A nanobody against the heme-degrading monooxygenase HmoA

The surface of HmoA covered in this study runs from a helical region across a proline-containing loop to a stretch of strand. The helices of this Actinomycetes enzyme present aromatic rings alongside acidic side chains, while the loop and strand offer backbone groups for hydrogen bonding. The binder is a nanobody of 121 residues, numbered sequentially along the chain and not by an antibody scheme. All structures and binding outcomes here are computer predictions, not measurements.

Target sequence: MRIEHALLSVKPSEQPEFEKAFPEAQQVIAKAPGFQFIDLLRDVKGGTYLLIVAWANDEAGANEFHASELYEQWTALLDPFLAQPQDSSLFELLSHYPG

Starting nanobody: QVQLVESGGGLVQAGGSLRLSCAASGFIFRIIRAHWYRQAPGKEREWVAAISRRGRTTHYADSVKGRFTISRDNAKNTVYLQMNSLKPEDTAVYYCNVQVVDEGGTWYNYWGQGTQVTVSS

A model of the two together, with the target as the first chain:
Amino acid sequence: MRIEHALLSVKPSEQPEFEKAFPEAQQVIAKAPGFQFIDLLRDVKGGTYLLIVAWANDEAGANEFHASELYEQWTALLDPFLAQPQDSSLFELLSHYPG
Amino acid sequence: QVQLVESGGGLVQAGGSLRLSCAASGFIFRIIRAHWYRQAPGKEREWVAAISRRGRTTHYADSVKGRFTISRDNAKNTVYLQMNSLKPEDTAVYYCNVQVVDEGGTWYNYWGQGTQVTVSS
Repeated sequence: MRIEHALLSVKPSEQPEFEKAFPEAQQVIAKAPGFQFIDLLRDVKGGTYLLIVAWANDEAGANEFHASELYEQWTALLDPFLAQPQDSSLFELLSHYPG
Repeated sequence: QVQLVESGGGLVQAGGSLRLSCAASGFIFRIIRAHWYRQAPGKEREWVAAISRRGRTTHYADSVKGRFTISRDNAKNTVYLQMNSLKPEDTAVYYCNVQVVDEGGTWYNYWGQGTQVTVSS
């Protein structure tokens, strides 16, 4: 499993509209092969958002999505809200300890 | 090792035109996706335009739609912003951002240093 962390720098004036629009973007990424789940987190101090996206594997997951037509739909929905492009990093899950 | 060289900014009268260029060097593969952003004095940086990997899809901020055109020349690893019917409110530093992917599938974003566009009334 791969975990994608993506930082979203949403303009403060656009944050309410961004949060309202996110469910539509969520439906786009949910169609991607290998998609497992997505969490949208807002920094408790304000200012940024974090996406946590889980992918079943790196070949069917994040890399294929970022190269796909679905990603073009994703960016078209989100770009108007962003002060910079989505800043993504991909992690290998080495350990998981459920509470 | 990737370098972006932005050019084409300057001082122009309202109603005029400018063409910005963003040339990428220092890597072997194509620009995957590109954006233009701008930051006006006293404002947050805002997205202006985007162009897809194949160049088939472009989209624009409402404030520039119909006046600005993003394009790319993949053979030259260059992205352009044609700015027509310029207004004083277009005055800003314009930044190019390019997204590339390495052979391992890792995505990287690279920024230019910015080019000043000043539109006088």

At the start, the nanobody's framework residues Y37, R45, W47 and W111 lie against the target between D79 and P85, and its H35 and N97 also rest on target P85. In CDR1, R33 forms a salt bridge with target E72, while W107 of CDR3 reaches target H66. Each mutant is made from, and compared with, the best design so far, called the parent. Residues belong to the binder unless assigned to the target.

Once H59D+N97S+W107H is introduced, the nanobody is predicted to become a much weaker binder. In the parent, H59 hydrogen bonds to target D79, N97 touches target P85, and W107 lies on target H66. The mutant cannot be placed reliably, so its contacts are unknown. An aspartate beside target D79 may be repelled, but the effects of the three edits cannot be separated. The parent stays.

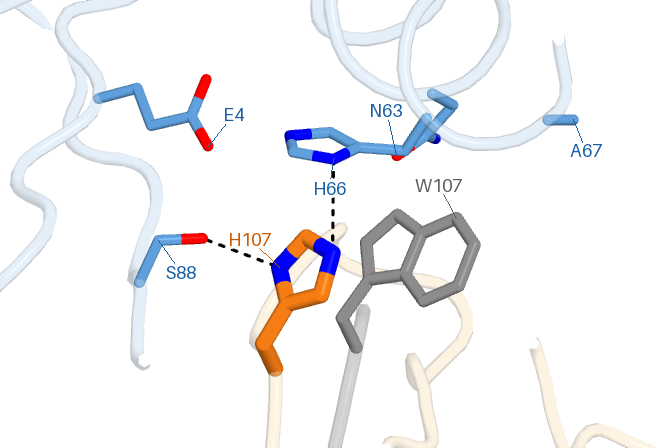
W107H near target E4, N63, H66, A67 and S88, with the old side chain in gray, the new one in orange and the target residues in blue. Each close-up shows one of several predicted models, with close polar atoms joined by dashes; the discussion ignores those that don't recur across predictions.

If we introduce N97D+N109S, what we see in the model is far looser binding, and the pair is dropped. N97 sits against target P85 in the parent, whereas N109 only grazes target P85 and Q86. No dependable complex emerges for the mutant. The cost of burying a carboxylate against proline is one possible cause.

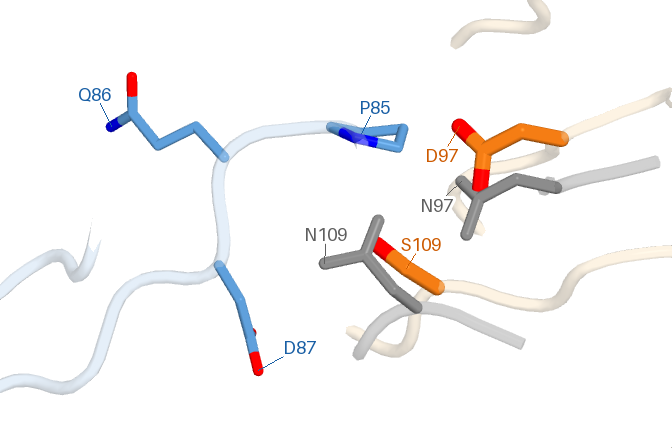
N97D and N109S with target P85, Q86 and D87.

Incorporating R33E is expected to reduce affinity, so arginine stays. R33 lies along target Y71 and pairs with target E72. Although the mutant's binding geometry is uncertain, the edit replaces a complementary charge with a like one, which probably suits this acidic helix poorly.

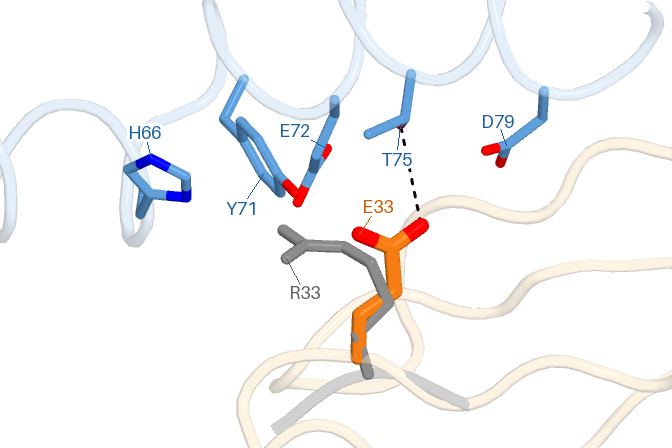
R33E with target H66, Y71, E72, T75 and D79.

With H59V in place, the nanobody becomes a weaker binder in the prediction, and the edit is discarded. This CDR2 histidine touches target A76 and D79 and hydrogen bonds to the latter. A valine side chain cannot make that bond, which may explain the loss, though there is no trustworthy mutant structure to confirm it.

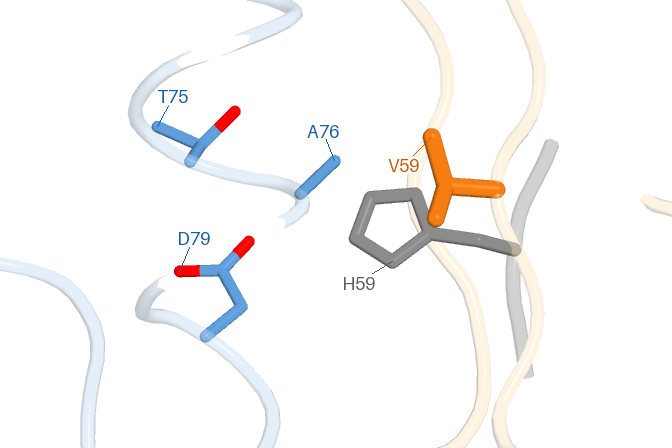
H59V with target T75, A76 and D79.

If we introduce N109F, predicted binding holds about steady. The phenyl ring settles on target P85 and Q86, which the CDR3 asparagine hardly reaches. Extra contact with this loop brings no clear benefit, and the parent is retained.

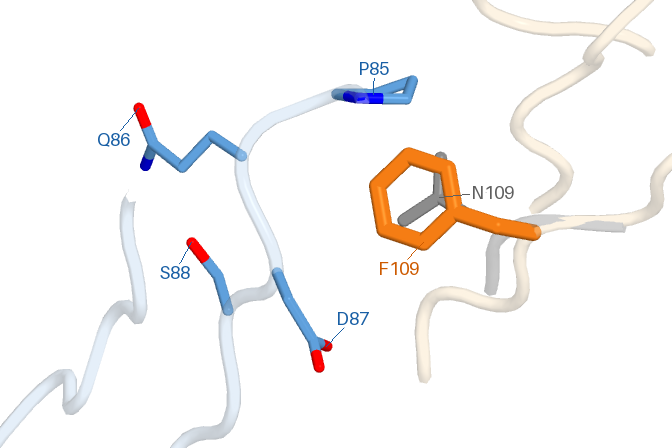
N109F with target P85, Q86, D87 and S88.

Incorporating G55S boosts computed affinity, and the mutant becomes the parent. Neither glycine nor serine makes a lasting target contact from this CDR2 position. Elsewhere, R33 gains a hydrogen bond to the backbone of target H66, and framework E44 meets target K11. The effect appears indirect, perhaps because serine restricts a loop that glycine leaves flexible.

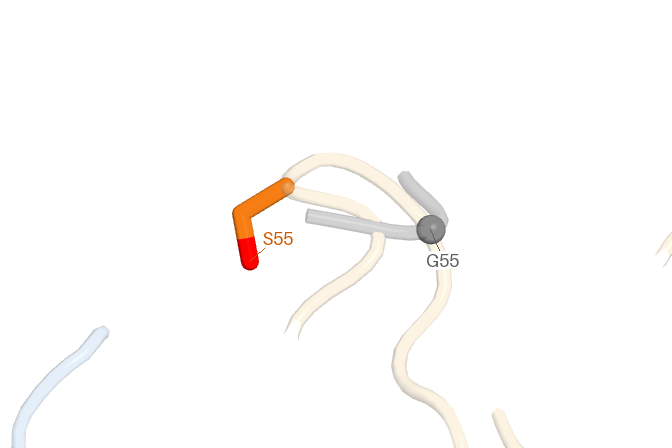
G55S, with the old binder overlaid on the new pose and no target residue near enough to draw.

Once S52Y+N97T+W107L is introduced, the nanobody is predicted to become a much tighter binder. Where S52 only brushes target E72, tyrosine lies against it and hydrogen bonds to its backbone and to target T75. T97 draws back from target P85. W107 spreads over target A62, N63, H66, S88 and L90 in the parent, whereas the smaller leucine fits against target H66 and D87 and forms a backbone-to-backbone hydrogen bond with target S88.

Neighbours adjust too: R33 gives up target H66 and Y71 and engages target T75, while I32 takes up contact with target Y71. Longer reach at position 52 and a closer approach to the strand at 107 are both plausible contributors, but neither is tested alone. All three edits are carried forward.

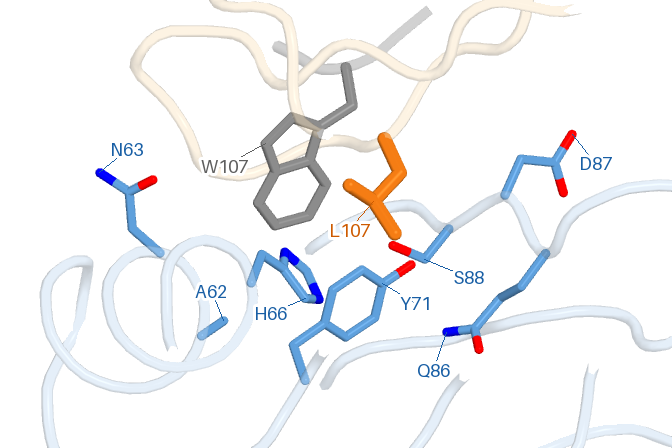
W107L with target A62, N63, H66, Y71, Q86, D87 and S88.

If we introduce I32G+L107R+N109V, the model shows far looser binding, and the parent stands. Glycine loses the contact of I32 with target Y71. R107 still touches target H66 and bonds to target N63, but the backbone link to target S88 is gone. V109 stays on target P85 without the asparagine's bonds to the backbone of target P85 and Q86. R33 also loses the salt bridge that it makes in this parent with target D79, so the cost may be spread over several sites.

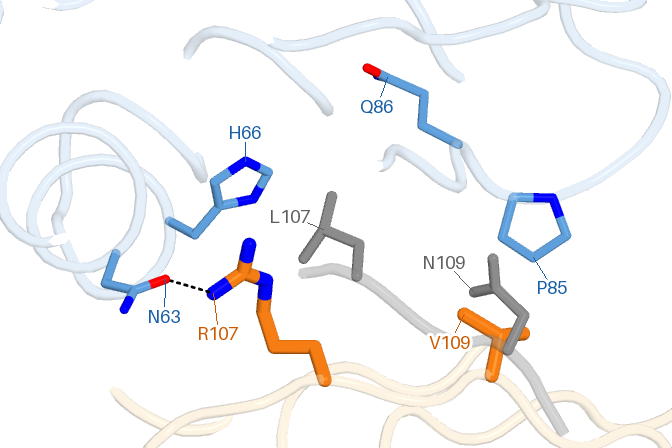
L107R and N109V with target N63, H66, P85 and Q86, the old binder overlaid on the new pose.

Incorporating G105Y+L107N+N109L reduces predicted affinity, and none of the edits is kept. The backbone of G105 hydrogen bonds to target H66, whereas Y105 merely skims target N63. N107 loses the leucine's packing and its link to target S88, and L109 touches target P85 without bonding to the loop. Together these changes suggest a CDR3 that is less firmly anchored.

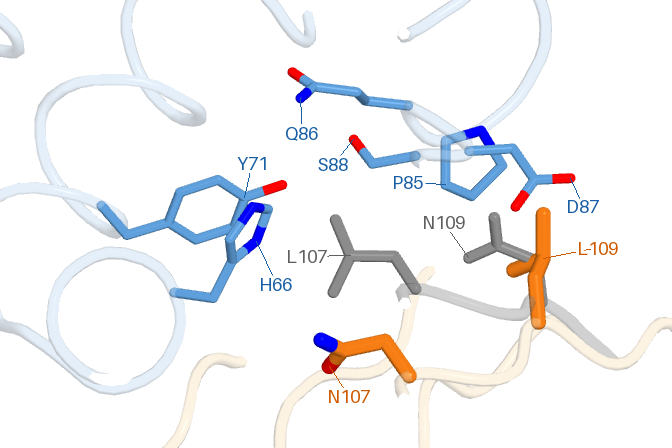
L107N and N109L with target H66, Y71, P85, Q86, D87 and S88.

Once V101I+T106N is introduced, the nanobody becomes a tighter binder in the model. Both original CDR3 residues make only glancing contact. Isoleucine, larger by one carbon, now rests on target N63, while N106 lies against target S89 and hydrogen bonds to the backbone of target L90. I32 and R54 also gain contacts with target A67. The pair seems to fill out the edge of the interface, and this mutant is the new parent.

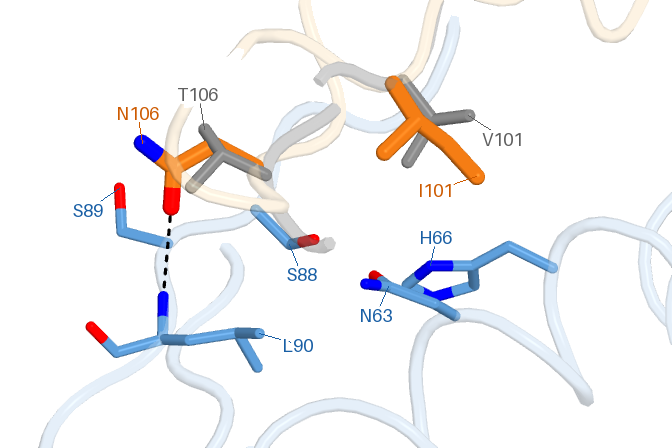
T106N and V101I with target N63, H66, S88, S89 and L90.

If we introduce L107Y, we see far looser computed binding. Leucine nestles among target H66, Y71, D87 and S88, with its backbone bonded to the last. Tyrosine keeps only target H66, and I32 loses its hold on target H66, A67 and Y71. This single edit suggests that the larger ring fits poorly between helix and strand and disturbs CDR1 as well. Leucine is retained.

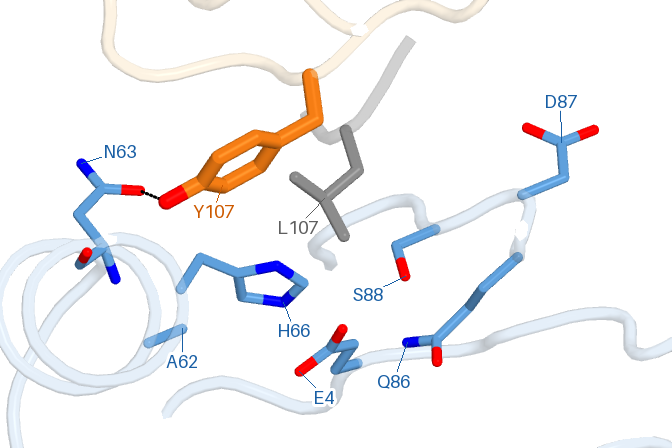
L107Y with target E4, A62, N63, H66, Q86, D87 and S88.

Incorporating Y108V leaves expected affinity essentially unaltered. Although next to L107 in the chain, neither side chain engages the target consistently, which probably explains the tolerance. Some hydrogen bonds shift elsewhere, and the edit is not adopted.

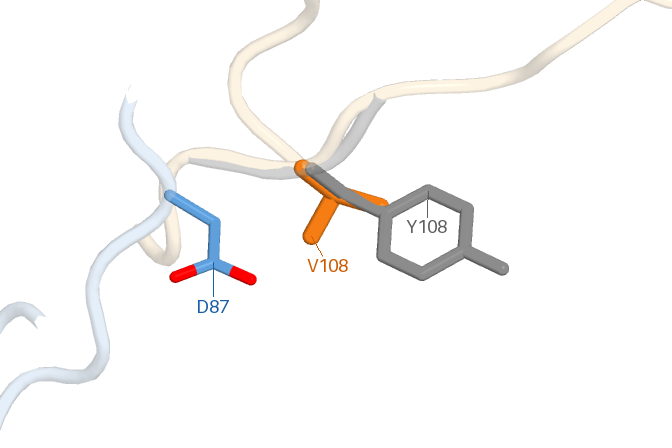
Y108V with target D87.

Once S55R+T97L+L107T is introduced, the nanobody is predicted to bind much more weakly, and the set is rejected. S55, which by now hydrogen bonds to target E72, gives way to an arginine that forms a salt bridge with target E69. L97 presses more closely on target P85. T107 keeps the backbone link to target S88 but loses the leucine's packing, and I32 leaves target H66 and A67. The new salt bridge and the preserved backbone bond are evidently not enough to offset the other changes.

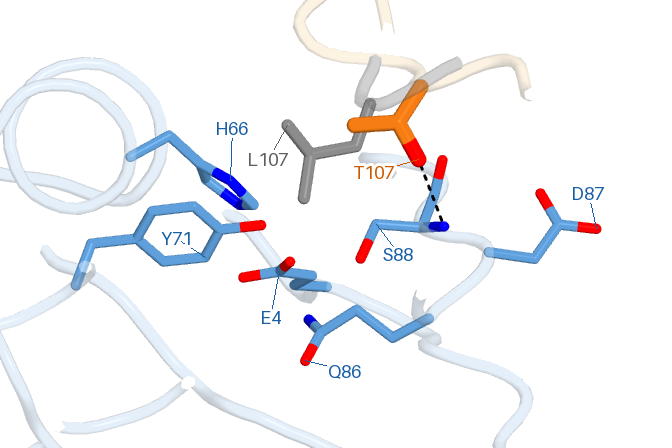
L107T with target E4, H66, Y71, Q86, D87 and S88.

If we introduce I32Y+A50R+G105Q, the prediction is far looser binding, and the parent is unchanged. I32 normally lies against target H66, A67 and Y71, while A50 just reaches target D79 and G105 skirts target N63 and L90. Every edit adds bulk, so crowding is a reasonable guess, but the mutant has no reliable placement from which to judge.

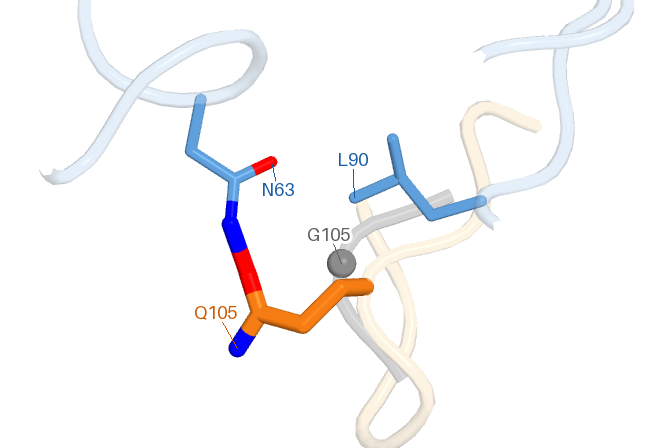
G105Q with target N63 and L90.

Incorporating I31A+T97N lowers modelled affinity, so both edits are set aside. Position 31 has no stable target contact before or after. Restoring asparagine at 97 restores packing on target P85, yet I32 loses target A67, T57 loses its bond to target E72, and I101 moves from target N63 to H66. The contacts at the edited positions do not explain the decline.

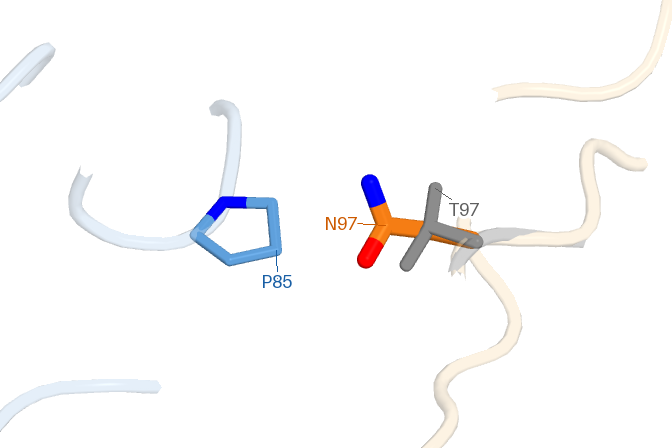
T97N with target P85.

With R33K+L107E introduced, the nanobody becomes a much weaker binder by prediction, and the parent is kept. Lysine preserves the arginine's hydrogen bond to target T75 and salt bridge with target D79, though not its packing. E107 keeps the backbone link and adds hydrogen bonds to target Y71, Q86 and S88, but brings its negative charge close to target E4. I32 also loses its helical contacts. Repulsion and the cost of stripping water from a carboxylate may outweigh the added bonds, although R33K could contribute.

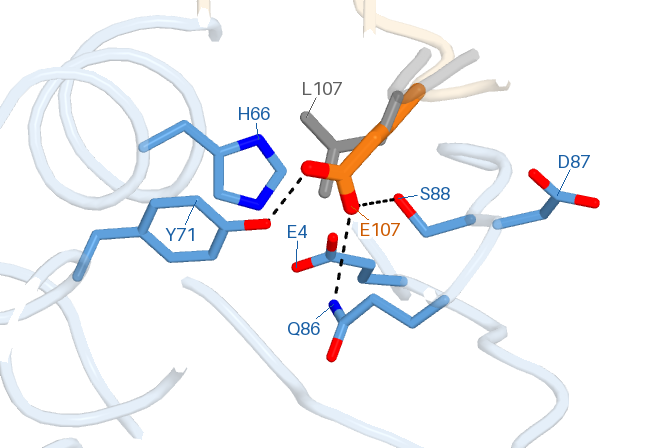
L107E with target E4, H66, Y71, Q86, D87 and S88.

If we introduce R54K, what we see is roughly steady predicted binding. Arginine hydrogen bonds to the backbone of target A67, which lysine scarcely touches. That bond seems to matter little, and the parent remains.

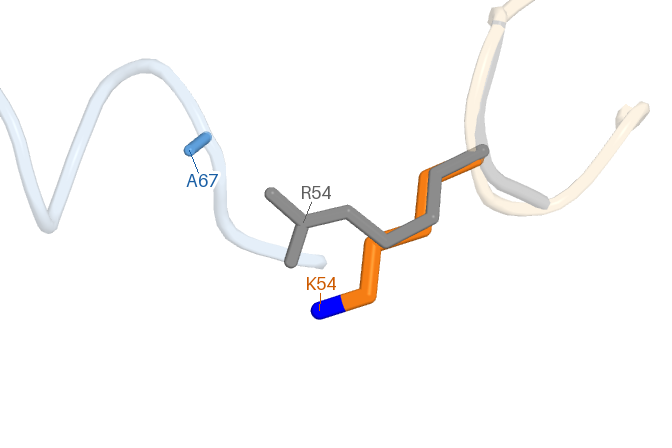
R54K with target A67.

The best design overall carries S52Y+G55S+N97T+V101I+T106N+W107L. It is predicted to bind far more tightly than the starting nanobody, and its interface is modelled with confidence.

Final sequence: QVQLVESGGGLVQAGGSLRLSCAASGFIFRIIRAHWYRQAPGKEREWVAAIYRRSRTTHYADSVKGRFTISRDNAKNTVYLQMNSLKPEDTAVYYCTVQVIDEGGNLYNYWGQGTQVTVSS

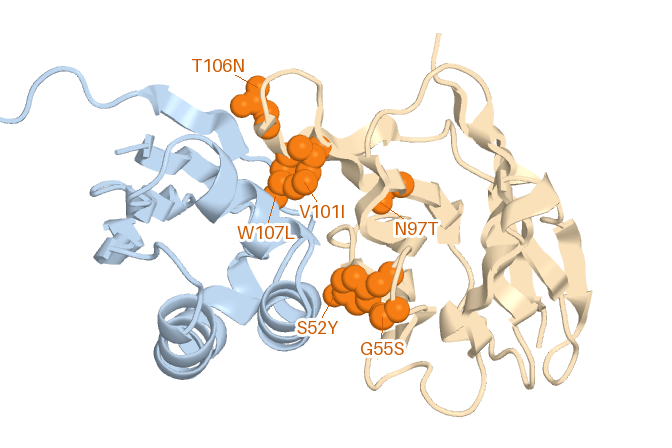
The whole final complex, with the target in pale blue, the binder in pale orange and the side chains that differ from the start as orange spheres.

On this surface of HmoA, the predictions favor a binder that treats three regions differently. The acidic helix bearing target E72, T75 and D79 is best met by a positive charge at binder position 33 and by hydrogen-bonding side chains such as Y52, S55 and H59. The loop around target P85 is covered by the rings of binder H35, Y37 and W111, which are never varied, while N109 bonds to its backbone. Between target H66 and Y71 and the strand at target S88, the preference is for medium-sized aliphatic side chains, most clearly binder L107, supported by I32 and I101. Hydrogen bonds from N106 and the backbone of L107 secure the strand.

The predictions argue against an acid at binder position 33, valine at 59 and tyrosine at 107. Charged or small polar residues at 107, and glycine or tyrosine at 32, also fare poorly, though they are seen only alongside other edits. Positions 54, 108 and 109 tolerate the single substitutions tried. Added salt bridges and hydrogen bonds do not improve predicted binding in mutants that also disrupt the packing of I32 and L107.